The starting design is a 94-residue minibinder set against a DUF6894 domain-containing protein from Georhizobium profundi; the target sequence shown may be only one domain of that protein. Structures and outcomes here are all computed: "better" and "worse" refer to predicted interface quality, and no experiment stands behind them.

Target: MSIPMPRYFFDVIDAAGVHRDQEGQLFPTAQAADDEALIALLDIAREDMPKRRGGSLRIDVRNDQDNSIARKFLEVHQDVIEG

Starting design: MIIRLTLKNLKQEGNKVIVEAVDENGREINIVYSLDEKGRLVKLEAEEIRKHLDDFRRSPAGVRALGIARLYYLNKDKSELEGKPVPLNFEAKD

The two are predicted to dock like this:
């Protein structure tokens, strides 16, 4: 008898606000969903942050009990240097 | 506005995973992920939604589609990833 794969939800938070995941996606384990959130955050930021010259991006992972199980946050902060 | 896409199929061509989706009018949308040997994203291309690609990338749908593509790319047994249509709806700027 196989165990059903749990569903995980990936909310995305950026400067525009909170984009709540209404659909979710099946992953074999919480660890797999947690790993994906980090890798996805870095993949998206690699494309986004050079274009925007910095900024912030956060991915929050929720399980199917609506419990937050992970939060991945990246911010590139630029201080003004006297020129 | 909300752009409504449904994932219909996944396929792999070398280092690319193609997410075959359709919009609500039946228009075919191909979302192409080029991945390196470790499954890290090299390039995301989707000509049919090109002007909304940044919005898609940063949306929950974009995160889910990337995760699905990566799992498909790295998984020796791809049958677990085949199944029901997956909604990929996302909010896009005008």
């Amino acid at each position: 008898m196989s165990i059903p794969m749990p569903r995980y939800f990936f909310d995305v938070i950026d400067a525009a606000g909170v984009h709540r995941d209404q659909e979710g996606q099946l992953f074999p384990t919480a660890q797999a969903a947690d790993d994906e959130a980090l890798i996805a955050l870095l993949d998206i930021a690699r494309e986004d942050m050079p274009k925007r010259r910095g900024g912030s991006l956060r991915i929050d992972v929720r399980n199917d009990q609506d419990n937050s199980i992970a939060r991945k946050f990246l911010e590139v902060h630029q201080d003004v240097i006297e020129g | 506005m909300i752009i409504r896409l449904t994932l219909k199929n996944l396929k792999q061509e070398g280092n690319k995973v193609i997410v075959e989706a359709v919009d609500e009018n039946g228009r075919e949308i191909n979302i192409v992920y080029s991945l390196d040997e470790k499954g890290r994203l090299v390039k995301l291309e989707a000509e049919e939604i090109r002007k909304h690609l940044d919005d898609f990338r940063r949306s929950p749908a974009g995160v889910r589609a990337l995760g699905i593509a990566r799992l498909y790319y790295l998984n020796k047994d791809k049958s677990e990833l085949e199944g029901k249509p997956v909604p990929l709806n996302f909010e896009a700027k005008d």

The binder sits across a target helix rich in acidic residues, an adjoining strand surface and a nearby loop. From its first helix, Arg57 and Arg58 reach the target's Asp48, and Arg58 also pairs with Asp14; Asp54 pairs with the target's Lys51. From its second helix, Arg70 forms salt bridges with Glu36 and Asp43 and lies against Ile39, while Arg64 pairs with Asp21. Between these charges, Pro60 covers Val12, His19 and Asp21, Val63 touches Phe10, and Leu66 meets Ala40. In a binder loop, the backbone of Leu41 hydrogen-bonds to Asp43.

The first variant carries V63F/R70V, both in helix 2. It is a far poorer predicted binder than the starting design, which remains the parent. Val63 is a small side chain on Phe10, and Arg70 bridges Glu36 and Asp43; with both replaced, the model finds no reliable placement for the binder. Valine cannot supply the charge that Arg70 offers two acids, which probably matters, but the pair leaves the share of each mutation open.

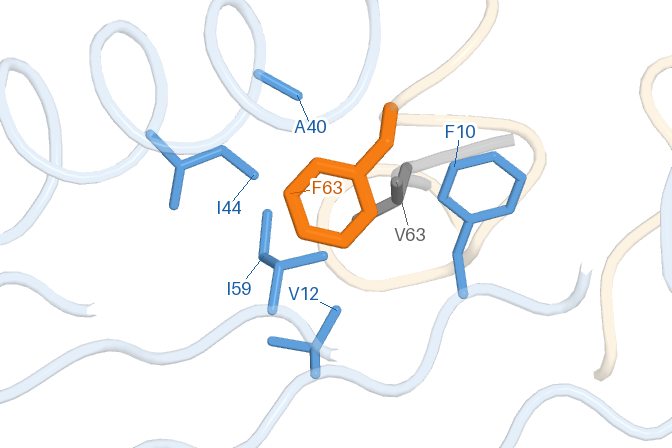
Close-up of V63F, with the old side chain in gray, the new one in orange and the target's Phe10, Val12, Ala40, Ile44 and Ile59 in blue. Only one of the repeated predictions is pictured each time, with dashes for its possible hydrogen bonds; the text follows the consensus of the predictions, so the two can differ.

The next variant is P60G/R64L, again in helix 2. The mutations are predicted to be severely damaging together, and the parent stays. Pro60 covers Val12, His19 and Asp21, while Arg64 pairs with Asp21 and lies along Glu23, Gly24 and Gln25. Glycine has no side chain to cover anything and leucine has no charge for Asp21, a likely reason that the predicted pose is lost, though the two effects cannot be separated.

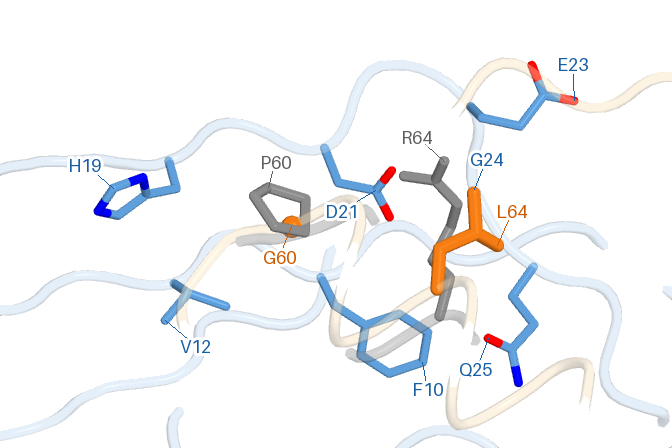
Close-up of P60G/R64L near the target's Val12, His19, Asp21, Glu23, Gly24 and Gln25.

R70A tests the helix 2 arginine by itself. The modelled interface deteriorates badly, so the parent is unchanged. Arg70's salt bridges with Glu36 and Asp43 and its contact with Ile39 all vanish, and Ala70 reaches nothing steadily. Elsewhere Arg57 loses its bridge to Asp48, while the binder's Glu80 gains a side-chain hydrogen bond to the backbone of Leu26. That gain does not compensate, presumably because alanine leaves two target acids without their partner.

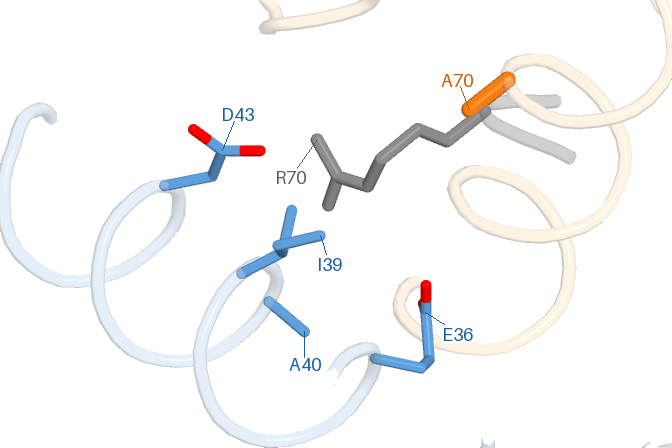
Close-up of R70A beside the target's Glu36, Ile39, Ala40 and Asp43.

L41Y/R57L changes the loop and helix 1 together. The variant comes out level with the parent, which is kept. Tyr41 still rests on Asp43 and adds Glu47, but the backbone hydrogen bond to Asp43 is gone. Leu57 keeps Arg57's contacts with Ile44 and Glu47 and gives up the salt bridge with Asp48, along with the nearness of like charge at Lys51. Gains and losses may offset each other, but the pair hides what either does alone.

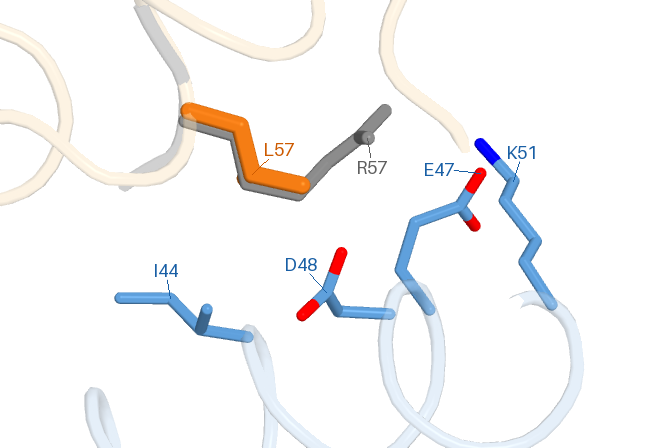
Close-up of R57L beside the target's Ile44, Glu47, Asp48 and Lys51.

R58M/L66F puts a longer apolar side chain in helix 1's place of charge and an aromatic ring in helix 2. Together the mutations are predicted to be tolerated, with no real change, and the parent carries on. Met58 gives up the salt bridges with Asp14 and Asp48 but touches Ile44 and Asp48; Phe66 extends Leu66's contact with Ala40 to Ile39 and Asp43. The added apolar contact may make up for the missing charge, though neither mutation is tested alone.

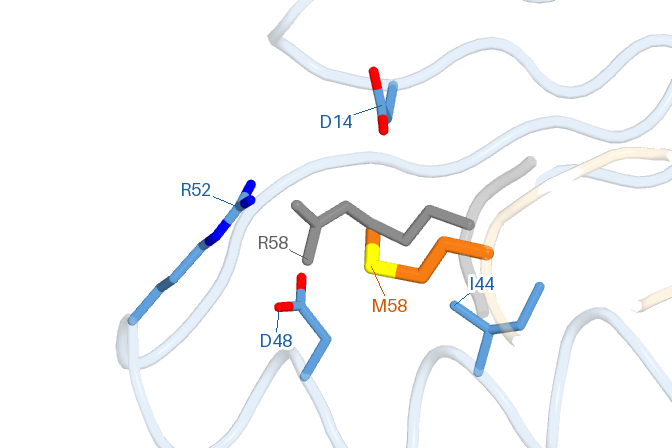
Close-up of R58M beside the target's Asp14, Ile44, Asp48 and Arg52.

V63I adds a single carbon to the helix 2 valine. It is predicted to bind worse, and the parent stands. Ile63 touches Val12, Ile44 and Ile59 as well as the original Phe10, so the contacts alone would suggest a gain and do not explain the result. One possibility is that the space suits valine and the larger side chain is slightly crowded.

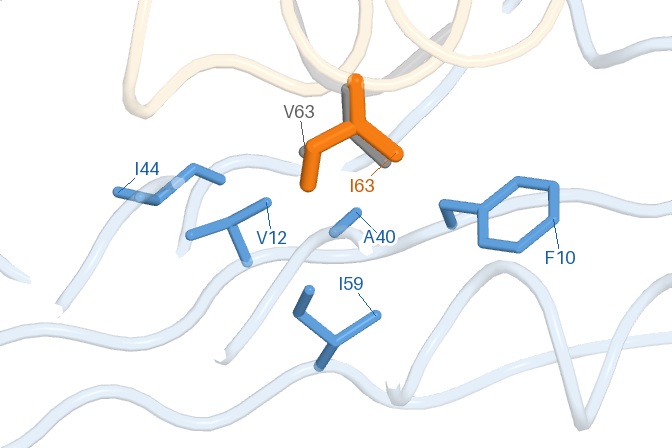
Close-up of V63I among the target's Phe10, Val12, Ala40, Ile44 and Ile59.

D54L/S59V replaces two polar residues, one in helix 1 and one in the loop after it. The variant falls far behind in the prediction, leaving the parent in place. Asp54 pairs with the target's Lys51 despite sitting near the like-charged Asp48; Ser59 makes only marginal contact with Val12. No dependable pose remains. Leucine cannot pair with Lys51, which may contribute, but the part played by S59V is unknown.

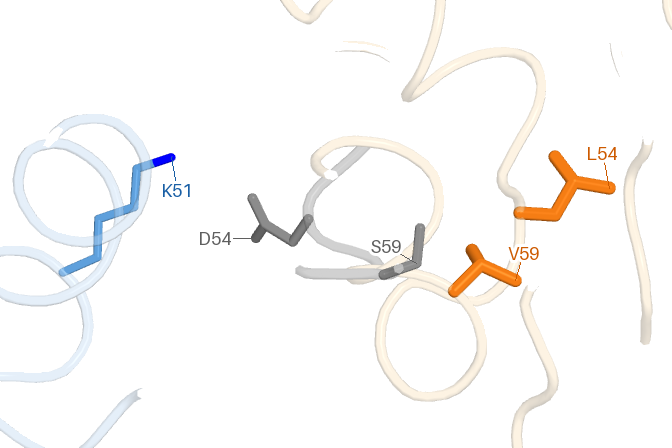
Close-up of D54L/S59V laid onto the parent's pose, with the target's Lys51 drawn.

R58P/V63I combines a helix 1 proline with the isoleucine already seen at position 63. The result is a far poorer predicted binder, and the parent remains. Pro58 touches Ile44, Asp48 and Leu57 but loses both salt bridges of Arg58, and Asp54 also loses its bridge to Lys51. Ile63 again gains apolar neighbours. The drop is larger than with V63I alone, so the proline probably adds harm: it brings no charge and fits poorly within a helix.

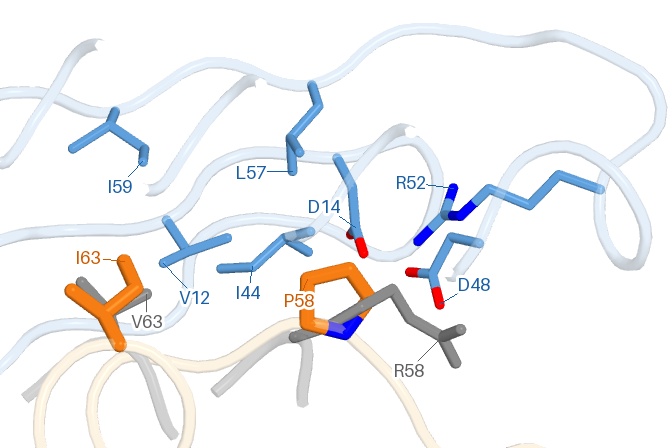
Close-up of R58P/V63I near the target's Val12, Asp14, Ile44, Asp48, Arg52, Leu57 and Ile59.

L41E/R70M alters the loop and helix 2. Its modelled interface deteriorates sharply, and the parent is retained. Leu41 lies on Asp43 and Arg70 bridges Glu36 and Asp43, but the variant has no trustworthy pose in which to follow either. Glutamate adds negative charge beside an acidic patch and methionine removes positive charge from it, so both changes plausibly hurt. R70A makes the loss of the arginine a strong suspect without clearing L41E.

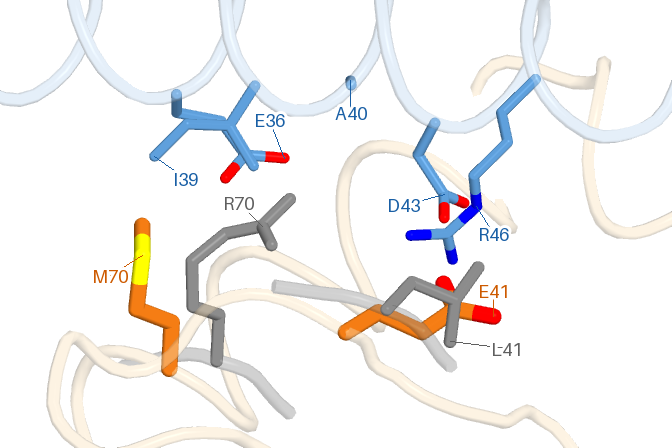
Close-up of L41E/R70M beside the target's Glu36, Ile39, Ala40, Asp43 and Arg46.

G83A lies in helix 3, away from the target. This variant is a better predicted binder and becomes the parent. Neither Gly83 nor Ala83 makes steady target contact. Elsewhere Arg57 trades its bridge to Asp48 for one to Asp43, Arg58 touches Ile44, and Arg70 loses its bridge to Asp43 while keeping Glu36. These mixed shifts do not explain the gain; alanine's greater preference for helix may steady the binder.

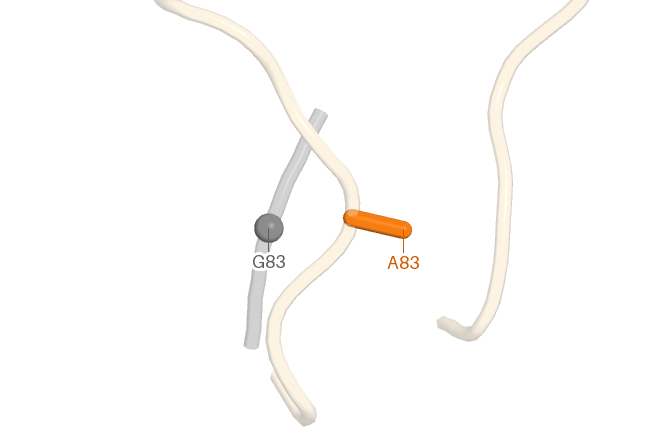
Close-up of G83A, with no target residue near enough to be drawn.

D54E lengthens the helix 1 acid by one carbon. The prediction barely moves, and the G83A parent is kept. Glu54 holds the salt bridge with Lys51 but comes close to the like-charged Asp48, and the binder's Leu71 picks up Phe27. Keeping the negative charge likely accounts for the tolerance.

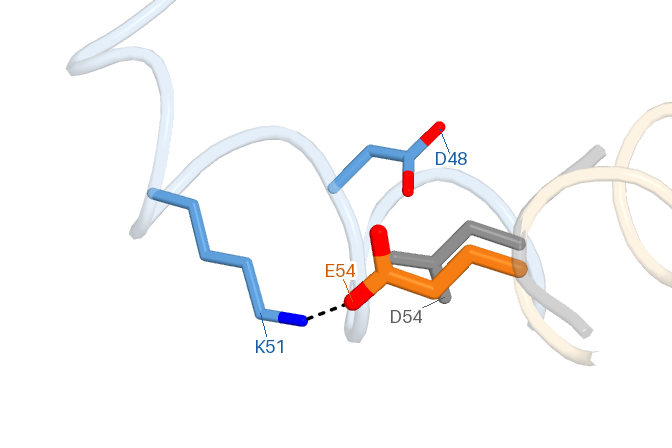
Close-up of D54E beside the target's Asp48 and Lys51.

R57K keeps the positive charge in helix 1 but changes its shape. The variant comes out ahead in the prediction and takes over as the parent. Arg57 bridges Asp43 and lies on Ile44 and Glu47; Lys57 bridges Glu47 instead and lies on Ile44 and Asp48, despite like charge near Lys51. The backbone of Leu41 also regains its hydrogen bond to Asp43. The slimmer lysine may simply fit better among these acids.

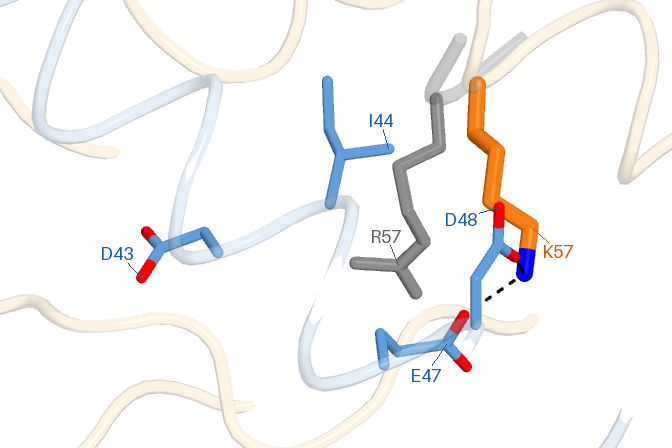
Close-up of R57K near the target's Asp43, Ile44, Glu47 and Asp48.

R70I returns to the helix 2 arginine. It is predicted to be severely damaging, so the R57K parent holds. The salt bridges to Glu36 and Asp43 and the cover over Ile39 give way to a variant without a credible pose. Isoleucine is apolar and sizeable, so bulk without charge does not appear to be enough here.

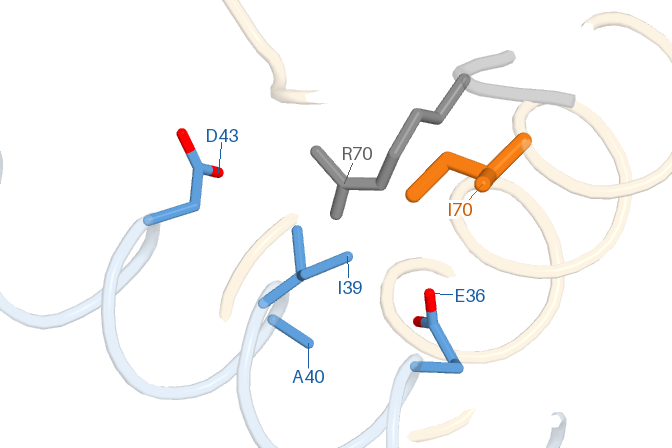
Close-up of R70I beside the target's Glu36, Ile39, Ala40 and Asp43.

K57R/N89S restores arginine in helix 1 and changes a loop residue near the binder's end. The variant is predicted to bind worse, and the parent keeps Lys57. Arg57 goes back to Asp43, Ile44 and Glu47, giving up the bridge to Glu47, and Leu41 again loses its backbone hydrogen bond. Position 89 has no steady target contact before or after. The result agrees with the gain from R57K, though N89S could also contribute.

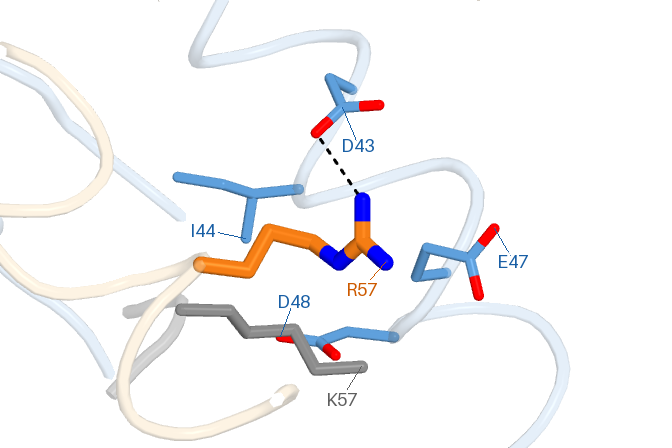
Close-up of K57R near the target's Asp43, Ile44, Glu47 and Asp48.

E80D shortens an acid in helix 3. The variant is predicted to do about as well as the parent, which stays. Neither Glu80 nor Asp80 holds a steady target contact in this setting, and the charge is the same, so little change is unsurprising.

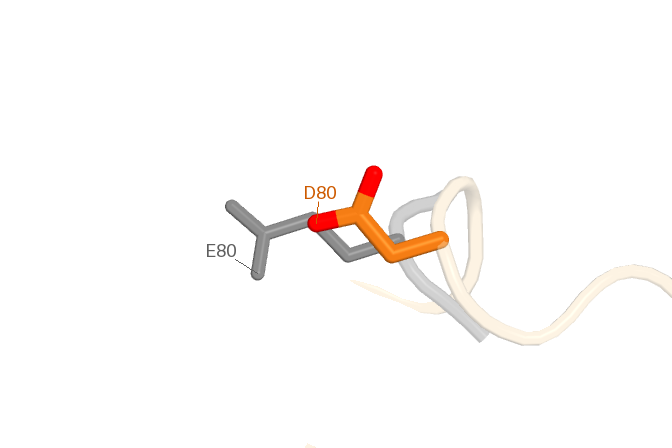
Close-up of E80D, with no target residue near enough to be drawn.

R58N swaps the helix 1 arginine for a shorter, neutral side chain. The modelled interface worsens drastically, and the parent is untouched. Arg58 bridges Asp14 and Asp48 and lies against Arg52 and Leu57; with Asn58 the pose can no longer be trusted. Asparagine is polar but lacks both the charge and the length, a likely cause of the loss.

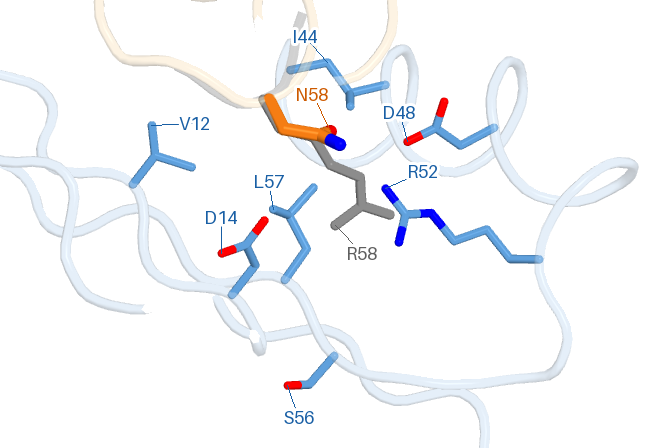
Close-up of R58N laid onto the parent's pose, near the target's Asp14, Asp48, Arg52, Ser56 and Leu57.

L71K/E80D pairs a new helix 2 lysine with the helix 3 aspartate. The modelled interface improves, and this variant is the new parent. Leu71 has no steady contact, whereas Lys71 hydrogen-bonds to Gln25 and to the backbone of Leu26 and lies on Phe27. Asp80 now also hydrogen-bonds to Leu26's backbone, and Lys84 touches Arg7 despite their like charge. Since E80D alone changes little, the gain probably needs L71K, whose polar end suits this loop, either by itself or with Asp80.

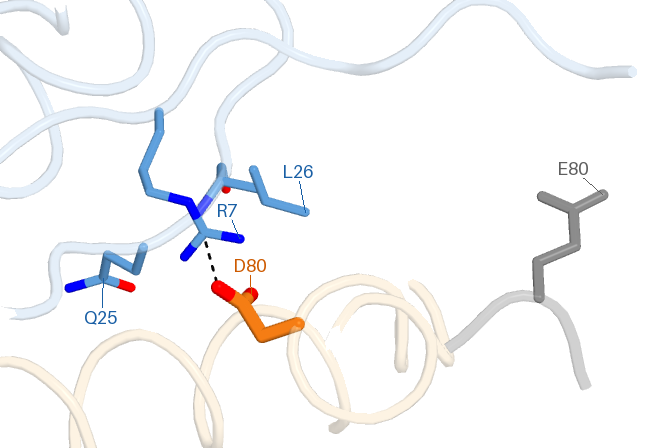
Close-up of E80D, with the old binder laid onto the new pose and the target's Arg7, Gln25 and Leu26 drawn.

R40N/R58Y changes a loop residue and the helix 1 arginine. The variant lands far behind the parent, which is kept. Residue 40 makes only marginal contact either way. Tyr58 hydrogen-bonds to Asp48 and touches Ile44, but Arg58's bridges to Asp14 and Asp48 and its side-chain hydrogen bond to the backbone of Ser56 disappear. A neutral ring probably cannot replace the charge between two acids, though R40N may share the blame.

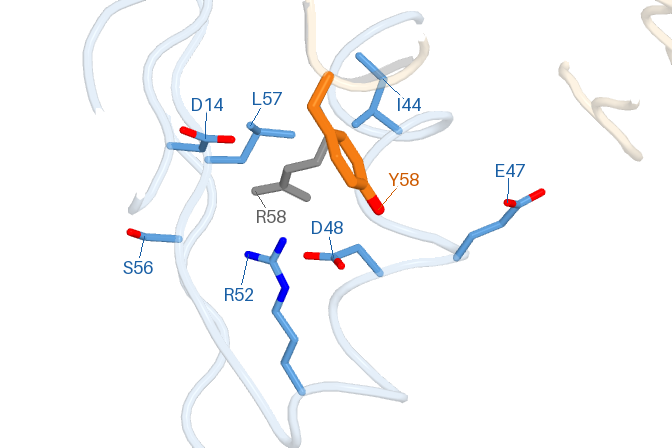
Close-up of R58Y near the target's Asp14, Ile44, Glu47, Asp48, Arg52, Ser56 and Leu57.

P60Q/D80Y changes helix 2 and helix 3. Together the mutations are predicted to be highly damaging, and the parent is unchanged. Gln60 still touches His19, Arg20 and Asp21 but leaves Val12; Tyr80 loses Asp80's contacts with Gln25 and Leu26, and Lys84 leaves Arg7. Polar glutamine is a weaker match for apolar Val12, and tyrosine lacks the acid's charge, but the pair cannot show which change costs more.

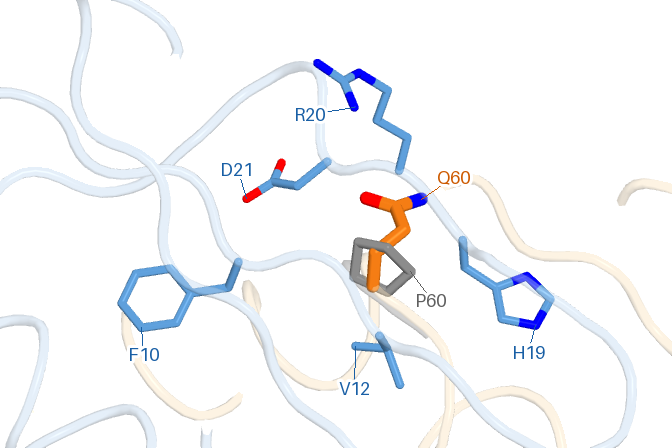
Close-up of P60Q near the target's Phe10, Val12, His19, Arg20 and Asp21.

The best design overall is therefore the L71K/E80D variant, which also carries G83A and R57K. It is a far better predicted binder than the starting design, with a confidently modelled interface.

Final design: MIIRLTLKNLKQEGNKVIVEAVDENGREINIVYSLDEKGRLVKLEAEEIRKHLDDFKRSPAGVRALGIARKYYLNKDKSDLEAKPVPLNFEAKD

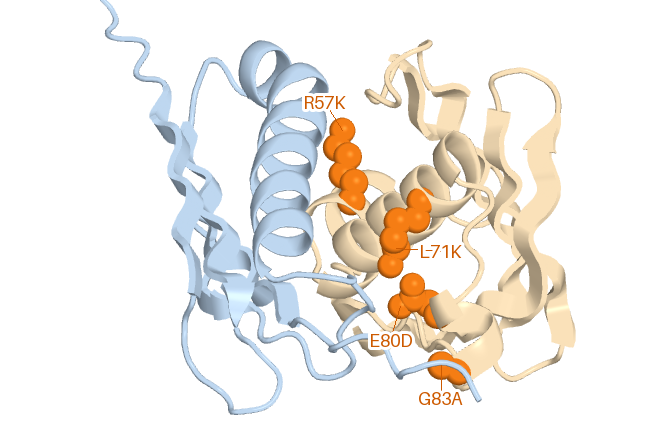
The whole final complex, with the target in pale blue, the binder in pale orange and the side chains that differ from the starting design as orange spheres.

For this target, the predictions favor a binder that brings positive charge to the acidic helix and fits closely around it. Arg70 is the clearest requirement: it serves Glu36, Asp43 and Ile39, and alanine or isoleucine alone is severely damaging, as are the pairs containing valine or methionine. Lysine is untested there. Arg58, between Asp14 and Asp48, is also best kept. Asparagine alone fails badly, and proline and tyrosine fail in company, although methionine is tolerated alongside L66F. At position 57, lysine is favored over arginine near Glu47 and Asp48.

Between the charges, position 63 favors valine over the larger isoleucine; phenylalanine fails only in a pair, so its own effect is uncertain. Pro60 is worth keeping over Val12 and His19, though both of its replacements are tested alongside other mutations. An acid at position 54 suits Lys51, and aspartate and glutamate serve about equally. Beside the loop at Gln25 to Phe27, Lys71 with Asp80 is the favored combination, while tyrosine at position 80 is doubtful. Away from the interface, alanine at position 83 is favored over glycine. The main things to avoid are uncharged replacements for Arg70 and, with somewhat less certainty, for Arg58, and extra bulk at Val63.